A computed minibinder for a UTRA domain-containing protein

The target is a UTRA domain-containing protein, and the binder is a 65-residue minibinder with four strands and a helix near its C-terminus. Mutations were tried in turn, each on the best design so far, here called the incumbent.

Target sequence: MREPTSSLQGEIRAFVLEKIVGGEWAPGARVPSETELVARFGTSRMTVHHALKALTAEGYLRRVKGLGTFVAPPRAHVLHARLTDVADEITERGGRHRTEVLDHDVRCASSTEAALFQLPPGERLLHARLLHFENDTPLQIEDRLIDPARVPGVEDLDPAAESYFAFLMGKVPYPAGRAVVRAVMPPMETRFLLRMGPEEPALEVERVTRAPDGAVLTVARLTYPGTRYVLSGEIAPPIGRGPDPVGDDE
Starting binder sequence: MIEVDLDPIPGAPPNVFRARLTLPDGETRDYIAWLEDGEVKVYVPPDQDLADGLIALILVKKIFS

This is the structural model for those sequences.
Amino acid sequence: MREPTSSLQGEIRAFVLEKIVGGEWAPGARVPSETELVARFGTSRMTVHHALKALTAEGYLRRVKGLGTFVAPPRAHVLHARLTDVADEITERGGRHRTEVLDHDVRCASSTEAALFQLPPGERLLHARLLHFENDTPLQIEDRLIDPARVPGVEDLDPAAESYFAFLMGKVPYPAGRAVVRAVMPPMETRFLLRMGPEEPALEVERVTRAPDGAVLTVARLTYPGTRYVLSGEIAPPIGRGPDPVGDDE
Amino acid sequence: MIEVDLDPIPGAPPNVFRARLTLPDGETRDYIAWLEDGEVKVYVPPDQDLADGLIALILVKKIFS
Repeated sequence: MREPTSSLQGEIRAFVLEKIVGGEWAPGARVPSETELVARFGTSRMTVHHALKALTAEGYLRRVKGLGTFVAPPRAHVLHARLTDVADEITERGGRHRTEVLDHDVRCASSTEAALFQLPPGERLLHARLLHFENDTPLQIEDRLIDPARVPGVEDLDPAAESYFAFLMGKVPYPAGRAVVRAVMPPMETRFLLRMGPEEPALEVERVTRAPDGAVLTVARLTYPGTRYVLSGEIAPPIGRGPDPVGDDE
Repeated sequence: MIEVDLDPIPGAPPNVFRARLTLPDGETRDYIAWLEDGEVKVYVPPDQDLADGLIALILVKKIFS
């Protein structure tokens, strides 16, 4: 985990960015002085100086000699996406989603599985393996481990009726985590389940979801035929863009 | 391999995170990400490539899927 000496600089950075992103400080607005920020955060002038200098180098701020530090001109973007699971993705594009449950059982973790959860060997985990279909064509295998001690009620969930994503989001506000995407050549069982050719690659997304205290709640591996799935997103208009001035935008 | 790590920021509201994107060449990009009204949002600094920011958003979204 990251250690505290950089955390005061990180706190100042987060404060400034929150004011910019939230719109309280519009492009061109004056940022509080180093003296004001020293007083606010109870820290050294050097710590504040480094935070503002880094933000300036990153393009969030602009220093004007003799006048102060200002919010940089509007070319920043806030990108956004709805939180959706594979069922939502399928139905949003007009497809029919269904789930086949291949495995759903609570059993003792292997040593490798326990290590993923930072648990003693032999602790119990919920194991789930789901095959998701779009219009009766397989699209995704979801391999999931869940710590049922951390997600009360999950052992009784019917994953054909309710997604683990929806259940988890209802139980744990603001989870943290990690996601890794890679191309893989999956084993024969996966190819059979997903109706893949022998040389067809898969897209694999591995993720770890953690509670705010750092404890691992769930680990998942999502496998998609590379010819049937794309990770994509949309770009929103840039933040800080003022009213459309005649003839000099865009 | 492309990776994102989503971590809480000490002292920030609990719905605000640092998103660290790791690119295939090992370079990293840090973004402010947050959850609001059933959406995930990522702030892309003016001096950074929008495509990298979009990749970070897509992967952060997958943490919750």

The starting design sat with its two outer strands against exposed strand edges of the target. The binder's first strand, residues 2 to 6, paired backbone to backbone with target residues Gly177 to Val181, while binder residues 38 to 44 did the same with His77 to Leu83. Acidic side chains on the first strand faced target arginines: Glu3 and Asp5 met Arg178, and Asp7 met Arg210. The binder's helix laid Leu50, Leu54, Leu57 and Ile58 over the target's Leu79 to Ala81 and its 231–235 loop. Beyond the helix, Phe64 touched the target's Leu83, Phe165, Met169 and Pro175. The structures are models, and every effect on binding reported below was calculated, not measured; whether any of these designs really binds is unknown.

The first candidate carried two mutations, Glu39→Leu on the fourth strand and Leu50→Phe on the helix. It was predicted to be a weaker binder than the starting design, which stayed the incumbent. Glu39 had hydrogen-bonded to the target's His80 and lain along Ala81 and Arg82; Leu39 kept only the contact with Arg82. Phe50 held its predecessor's contacts with His77 and Ile235 and added Leu79. The loss of a polar partner for His80 may explain the drop, though the two changes were not separated.

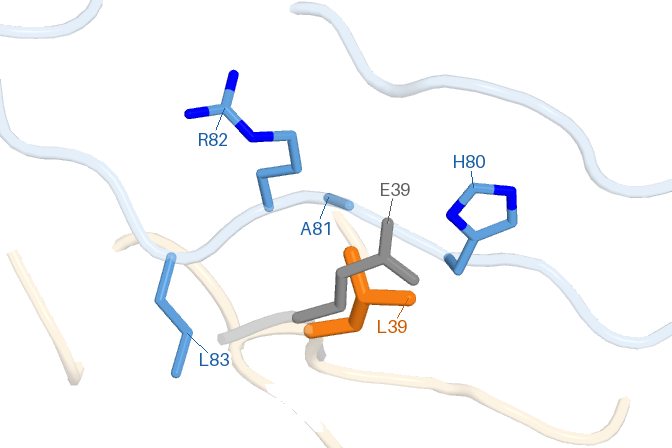
Binder mutation Glu39→Leu, with the old side chain in gray, the new one in orange, and target residues His80, Ala81, Arg82 and Leu83 in blue. The close-ups each come from a single predicted structure, whose polar contacts are dashed; a bond that most other predictions lack is treated as absent in the text.

Next came Tyr43→Val on the fourth strand together with Pro46→Ala in the loop after it. Predicted binding was essentially unchanged, and the incumbent was kept. Tyr43 had rested on the target's Ala76, and Val43 made only glancing contact there. Ala46, for its part, settled against the target's Pro74, which Pro46 had not done. Small contacts were exchanged for other small contacts, which probably explains the even result.

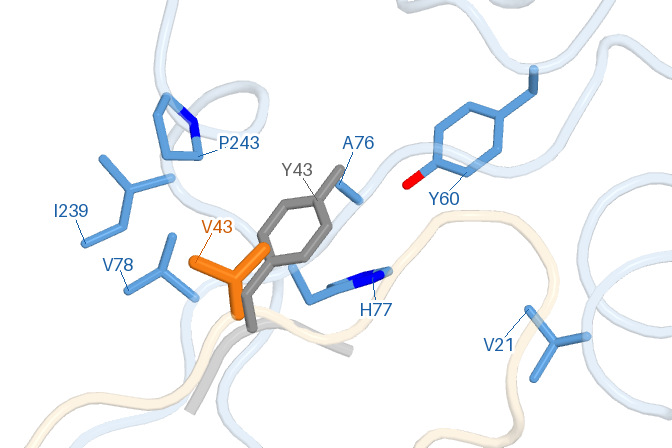
Binder mutation Tyr43→Val, shown with target residues Val21, Tyr60, Ala76, His77, Val78, Ile239 and Pro243.

Another candidate paired Met1→Gly with Glu3→Asp, both at the start of the first strand. The two changes together were predicted to be tolerated, with no real gain or loss, so neither was carried forward. Met1 gave up its contact with the target's Val180. Asp3, one carbon shorter than glutamate, still formed the salt bridge with the target's Arg178 and still touched Val180. Keeping the negative charge opposite Arg178 is the likely reason so little changed.

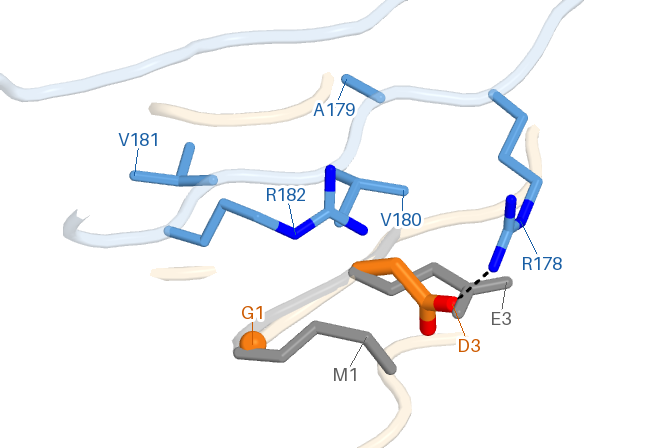
Binder mutations Glu3→Asp and Met1→Gly, shown with target residues Arg178, Ala179, Val180, Val181 and Arg182.

A single mutation followed, Phe17→His on the second strand. This candidate was expected to be a stronger binder and became the incumbent, so His17 was carried forward. Phe17 had lain against the target's Tyr174, Pro175 and Ala176. His17 let go of Pro175 but kept the other two, and its side chain hydrogen-bonded to the backbone of Tyr174. Histidine is aromatic and polar at once, so it plausibly kept much of the contact while satisfying a backbone group that phenylalanine could not.

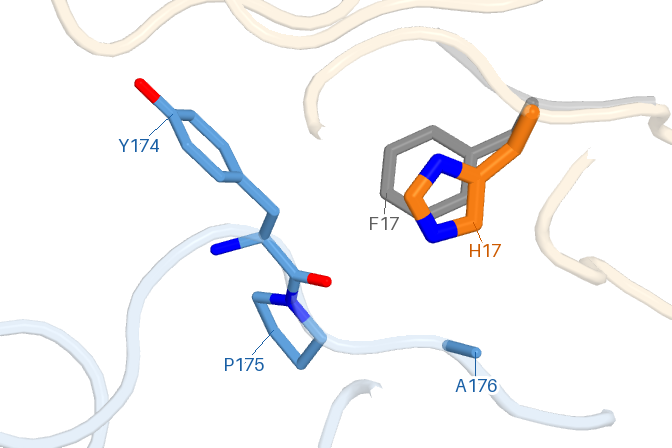
Binder mutation Phe17→His, shown with target residues Tyr174, Pro175 and Ala176.

Leu6→Tyr on the first strand and Lys62→Ile near the end of the helix were then tried together. The modelled interaction got stronger, and both mutations joined the incumbent. Tyr6 kept the backbone pairing with the target's Gly177 and added a contact with Ala176. The change at 62 looks costly on paper: Lys62 had a salt bridge to the target's Glu89 and hydrogen bonds to Tyr224 and Tyr229, and all were lost. Ile62 retained the backbone hydrogen bond to Arg207 and the contact with Leu231. The contacts do not settle why the pair came out ahead, or which member deserves the credit.

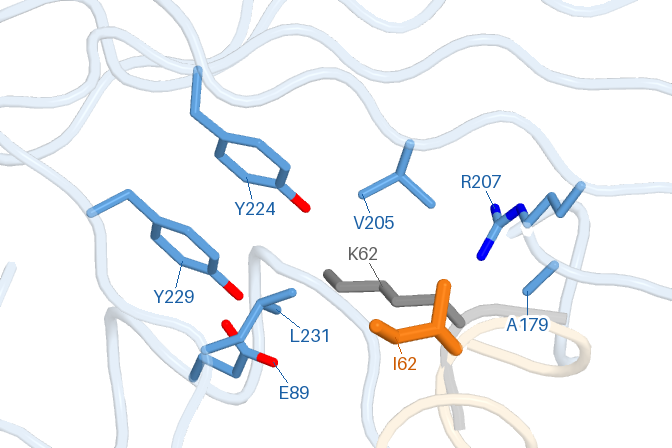
Binder mutation Lys62→Ile, shown with target residues Glu89, Ala179, Val205, Arg207, Tyr224, Tyr229 and Leu231.

Val44→His, at the end of the fourth strand, was tested alone. It was predicted to be strongly damaging, and the incumbent stood. Yet His44 kept the backbone pairing with the target's His77 and the contact with Leu79, and even touched the His77 side of the site more closely. The listed contacts therefore do not explain so large a fall; a bulkier, more polar side chain may simply suit this spot poorly.

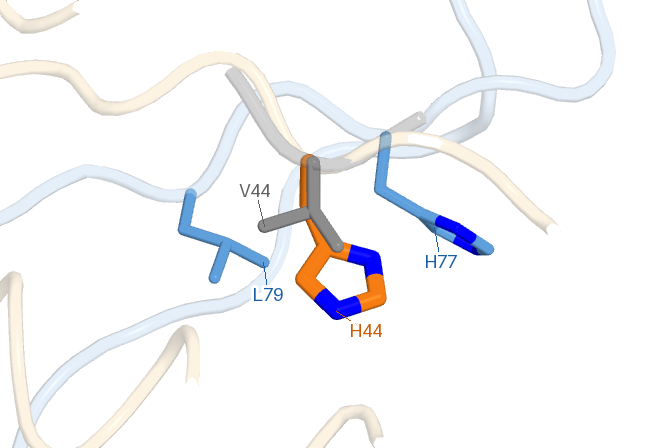
Binder mutation Val44→His, with the old binder laid onto the new pose and target residues His77 and Leu79 shown.

The following candidate combined Ile2→Leu on the first strand with Ser65→Trp at the binder's C-terminus. It scored above the incumbent in the prediction and replaced it, carrying both mutations forward. Leu2 paired with the target's Val181 through its backbone just as Ile2 had. Ser65 had made a side-chain hydrogen bond to the backbone of the target's Thr84; Trp65 instead spread over Phe165, Leu168, Met169, Val172, Pro175, Thr209, Leu217 and Thr218. That broad, mostly nonpolar contact is the likelier source of the gain, although the two mutations arrived together.

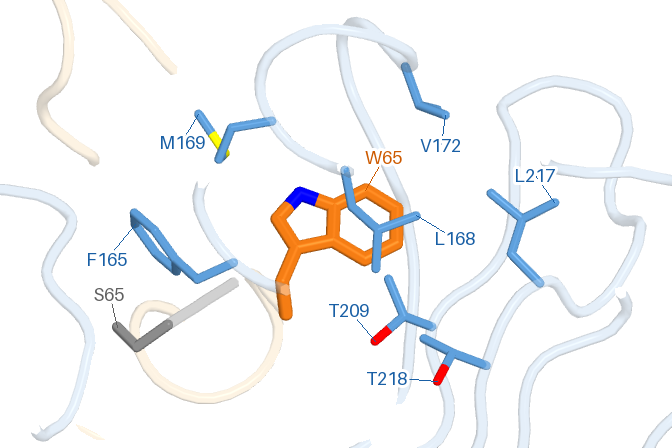
Binder mutation Ser65→Trp, with the old binder laid onto the new pose and target residues Phe165, Leu168, Met169, Val172, Thr209, Leu217 and Thr218 shown.

Position 65 was then revisited on its own, with Trp65→Gln. Predicted binding was reduced, and Trp65 stayed. Gln65 made polar contacts, hydrogen-bonding to the target's Glu89 and to the backbone of Thr84, and it kept the backbone hydrogen bonds to Arg144 and Arg207. What vanished was tryptophan's whole set of side-chain contacts around Phe165 and Met169. The new hydrogen bonds apparently did not make up for that lost nonpolar surface.

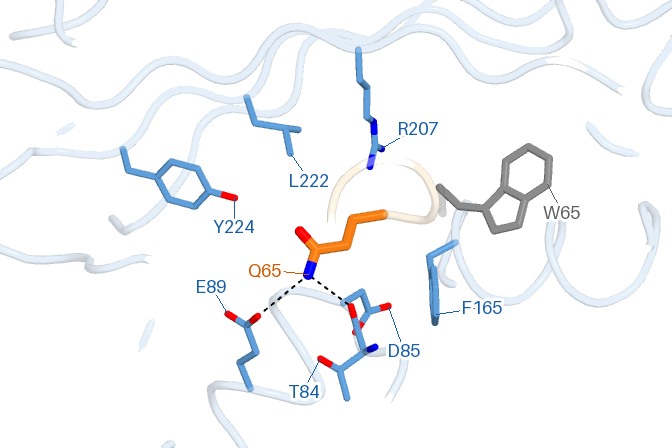
Binder mutation Trp65→Gln, shown with target residues Thr84, Asp85, Glu89, Phe165, Arg207, Leu222 and Tyr224.

Glu3→Tyr on the first strand and Trp34→Leu on the third made up another candidate. It was expected to be a weaker binder than the incumbent, which remained in place. Tyr3 still lay on the target's Arg178 and Val180 but could not form the salt bridge. Leu34 lost the contact that Trp34 had made with the target's Val78. Loss of the negative charge facing Arg178 is a reasonable suspect, with the smaller side chain at 34 as a possible accomplice.

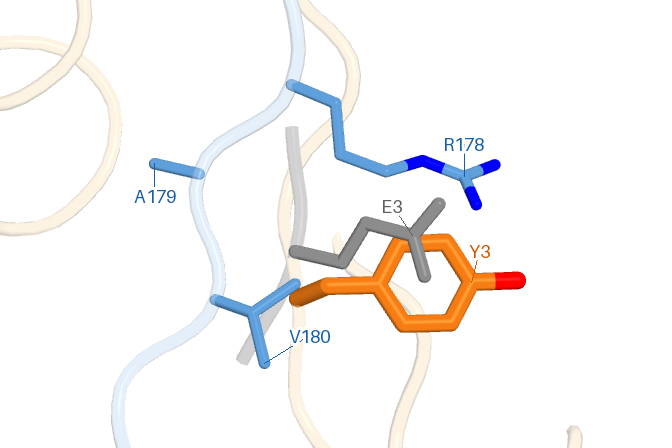
Binder mutation Glu3→Tyr, shown with target residues Arg178, Ala179 and Val180.

Lys41→Arg on the fourth strand was paired with Gly53→Ala on the helix. No meaningful change in binding was predicted, and the incumbent was retained. Arg41 touched the target's Val78 and His80 exactly as Lys41 had, and residue 53 only grazed Leu79 in either form. Swapping one long, positively charged side chain for another probably altered little.

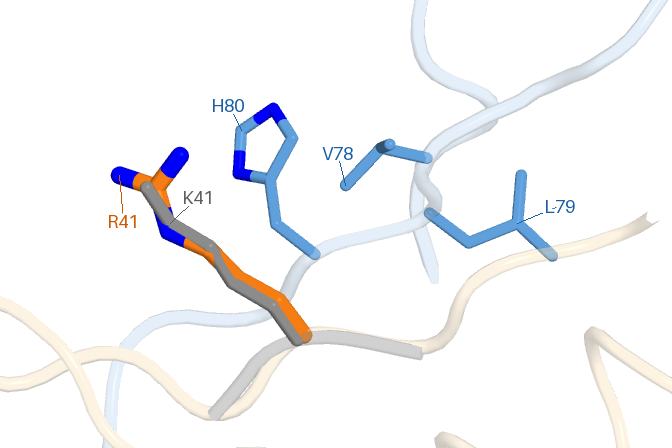
Binder mutation Lys41→Arg, shown with target residues Val78, Leu79 and His80.

Leu35→Lys, on the third strand, was a solitary change. The candidate scored level with the incumbent in the prediction and was not adopted. Lys35 preserved the contacts with the target's Leu83 and Tyr174, and its side chain gained a hydrogen bond to the backbone of Pro173. That extra bond brought no visible benefit, perhaps because burying part of a charged side chain has its own cost.

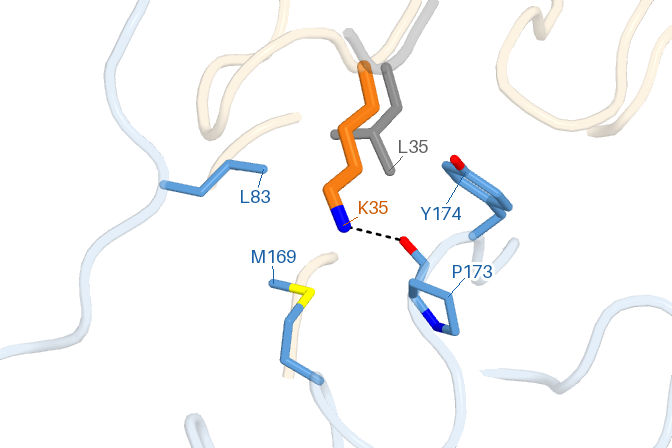
Binder mutation Leu35→Lys, shown with target residues Leu83, Met169, Pro173 and Tyr174.

Phe64→Asn, just past the helix, was also tested alone. The modelled interaction got much weaker, so Phe64 was kept. Phe64 had touched the target's Leu83, Met169 and Pro175; Asn64 held on to Leu83 only. Nearby, Trp65 lost its contact with Leu217. A small polar side chain is a poor substitute for an aromatic ring among nonpolar neighbors, which fits the size of the drop.

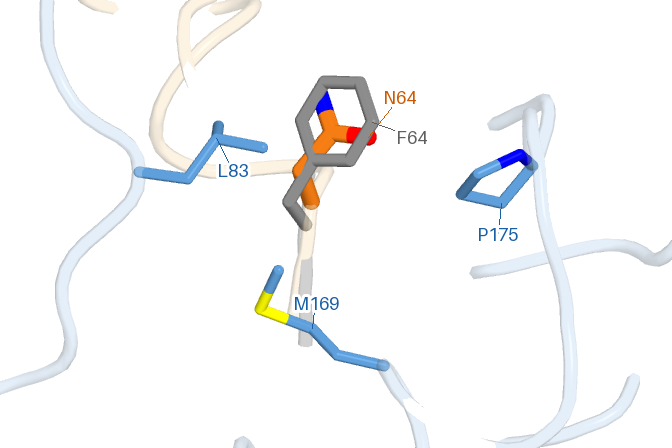
Binder mutation Phe64→Asn, shown with target residues Leu83, Met169 and Pro175.

Trp65→Gln returned, this time with Leu54→Arg on the helix. Together they were predicted to be severely damaging, and the incumbent was unchanged. Gln65 again gave up tryptophan's nonpolar contacts for hydrogen bonds near Thr84 and Glu89. Arg54 kept the target's Ile235 but lost Leu79 and Gly233. Since Trp65→Gln alone had caused a smaller predicted loss, the arginine probably added harm of its own.

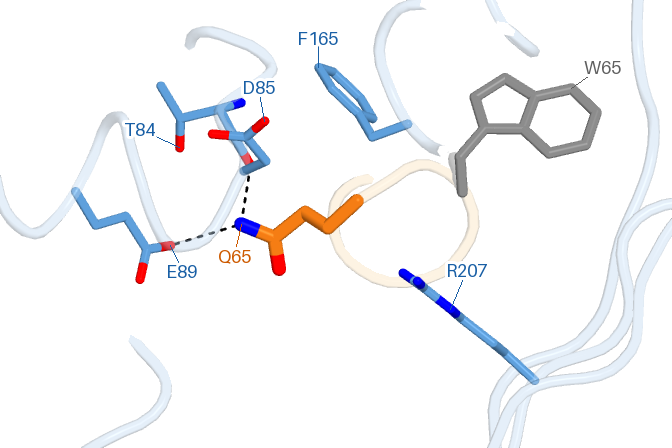
Binder mutation Trp65→Gln, with the old binder laid onto the new pose and target residues Thr84, Asp85, Glu89, Phe165 and Arg207 shown.

Val4→Ala, in the middle of the first strand, left predicted binding about where it was, and the incumbent kept its valine. The backbone pairing with the target's Ala179 was the only contact listed for Val4, and Ala4 preserved it. The side chain here seems to matter little to the interface.

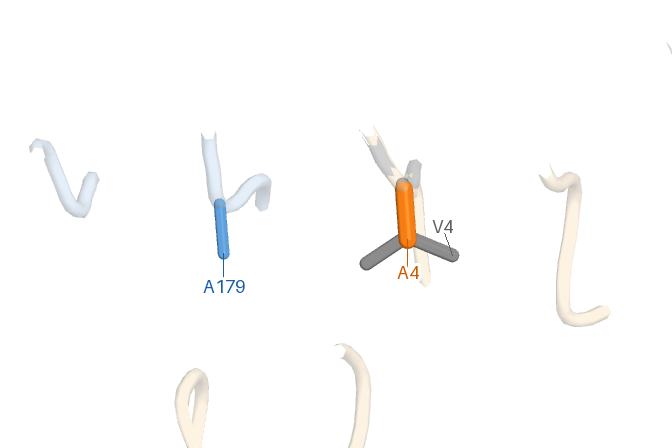
Binder mutation Val4→Ala, shown with target residue Ala179.

Asp7→Tyr on the first strand and Ile63→Gly at the helix end were combined next. The candidate scored below the incumbent in the prediction and was dropped. Tyr7 lost the salt bridge to the target's Arg210. Gly63 lost the contacts with Gly177 and Arg178, along with the backbone hydrogen bond to Thr209. Either the missing charge or the missing side chain could be responsible.

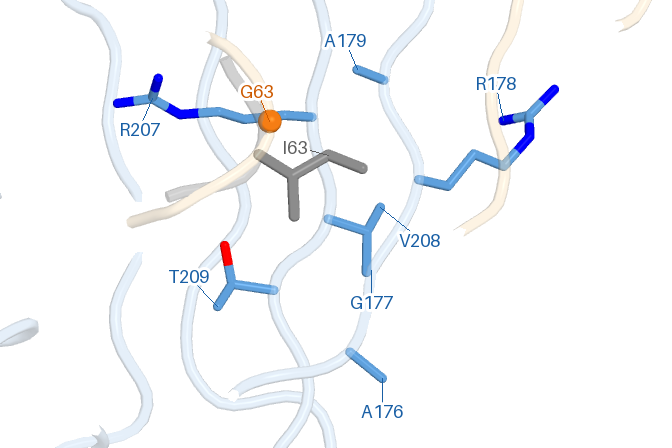
Binder mutation Ile63→Gly, shown with target residues Ala176, Gly177, Arg178, Ala179, Arg207, Val208 and Thr209.

A further candidate joined Val42→Thr on the fourth strand to Ile63→Val. Predicted binding was reduced, and the incumbent held. Thr42 kept its backbone pairing with the target's Leu79 and gained side-chain contact with it. Val63 reproduced every contact of Ile63, to Gly177, Arg178 and Thr209. The contacts offer no explanation for the loss.

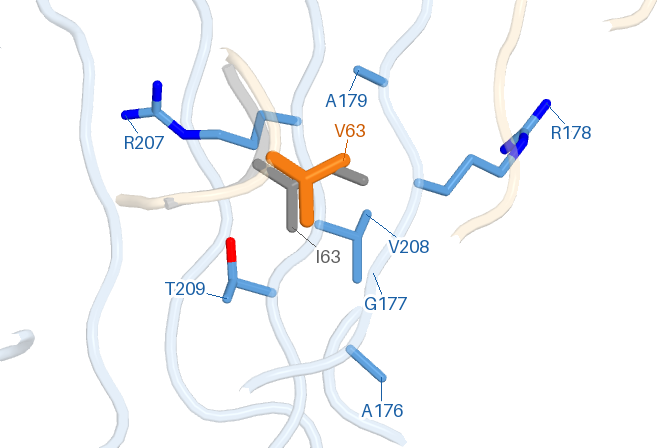
Binder mutation Ile63→Val, shown with target residues Ala176, Gly177, Arg178, Ala179, Arg207, Val208 and Thr209.

The best design overall was therefore the incumbent carrying Ile2→Leu, Leu6→Tyr, Phe17→His, Lys62→Ile and Ser65→Trp. It was predicted to be a far stronger binder than the starting design, with a confidently modelled interface. In it, the binder's Lys61 forms a salt bridge with the target's Glu89, the residue Lys62 once held.

Final binder sequence: MLEVDYDPIPGAPPNVHRARLTLPDGETRDYIAWLEDGEVKVYVPPDQDLADGLIALILVKIIFW

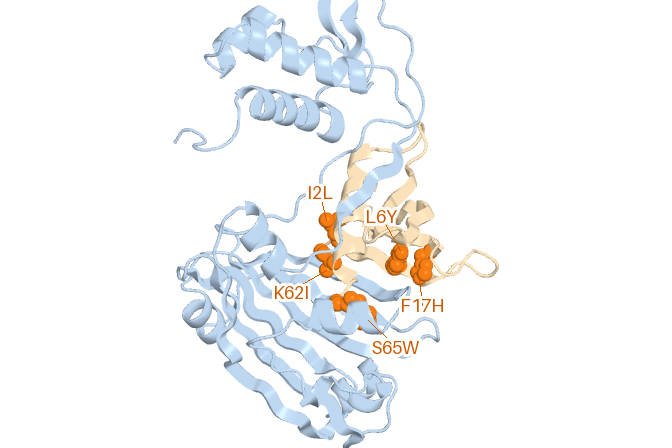
The whole final complex, with the target in pale blue, the binder in pale orange, and the side chains that differ from the start as orange spheres.

For this target, the predictions favor a binder that pairs its outer strands with Gly177–Val181 and His77–Leu83 and closes the site with nonpolar side chains from its C-terminal end. Phe64 and Trp65 carry much of that end: asparagine at 64 and glutamine at 65 were each predicted to be harmful on their own. Leucine is favored at 54, where arginine appeared to add damage. Isoleucine is the safer choice at 63, though both alternatives were tried only alongside other mutations.

On the first strand, the predictions favor an acid at position 3 facing Arg178. Aspartate was tolerated there and tyrosine was not, each with a partner mutation. Asp7 opposite Arg210 looks worth keeping, with the same doubt. Position 4 accepts valine or alanine. At 17, histidine is favored over phenylalanine. Tyr6 and Ile62 did well as a pair, and their separate contributions are unknown.

On the fourth strand, Val44 should not become histidine, and Glu39, a partner for His80, is best left alone. Position 41 appears content with lysine or arginine, and position 35 with leucine or lysine. Above all, the predictions advise against trading nonpolar contact at the C-terminal end for a few new hydrogen bonds, or removing acids that face the target's arginines.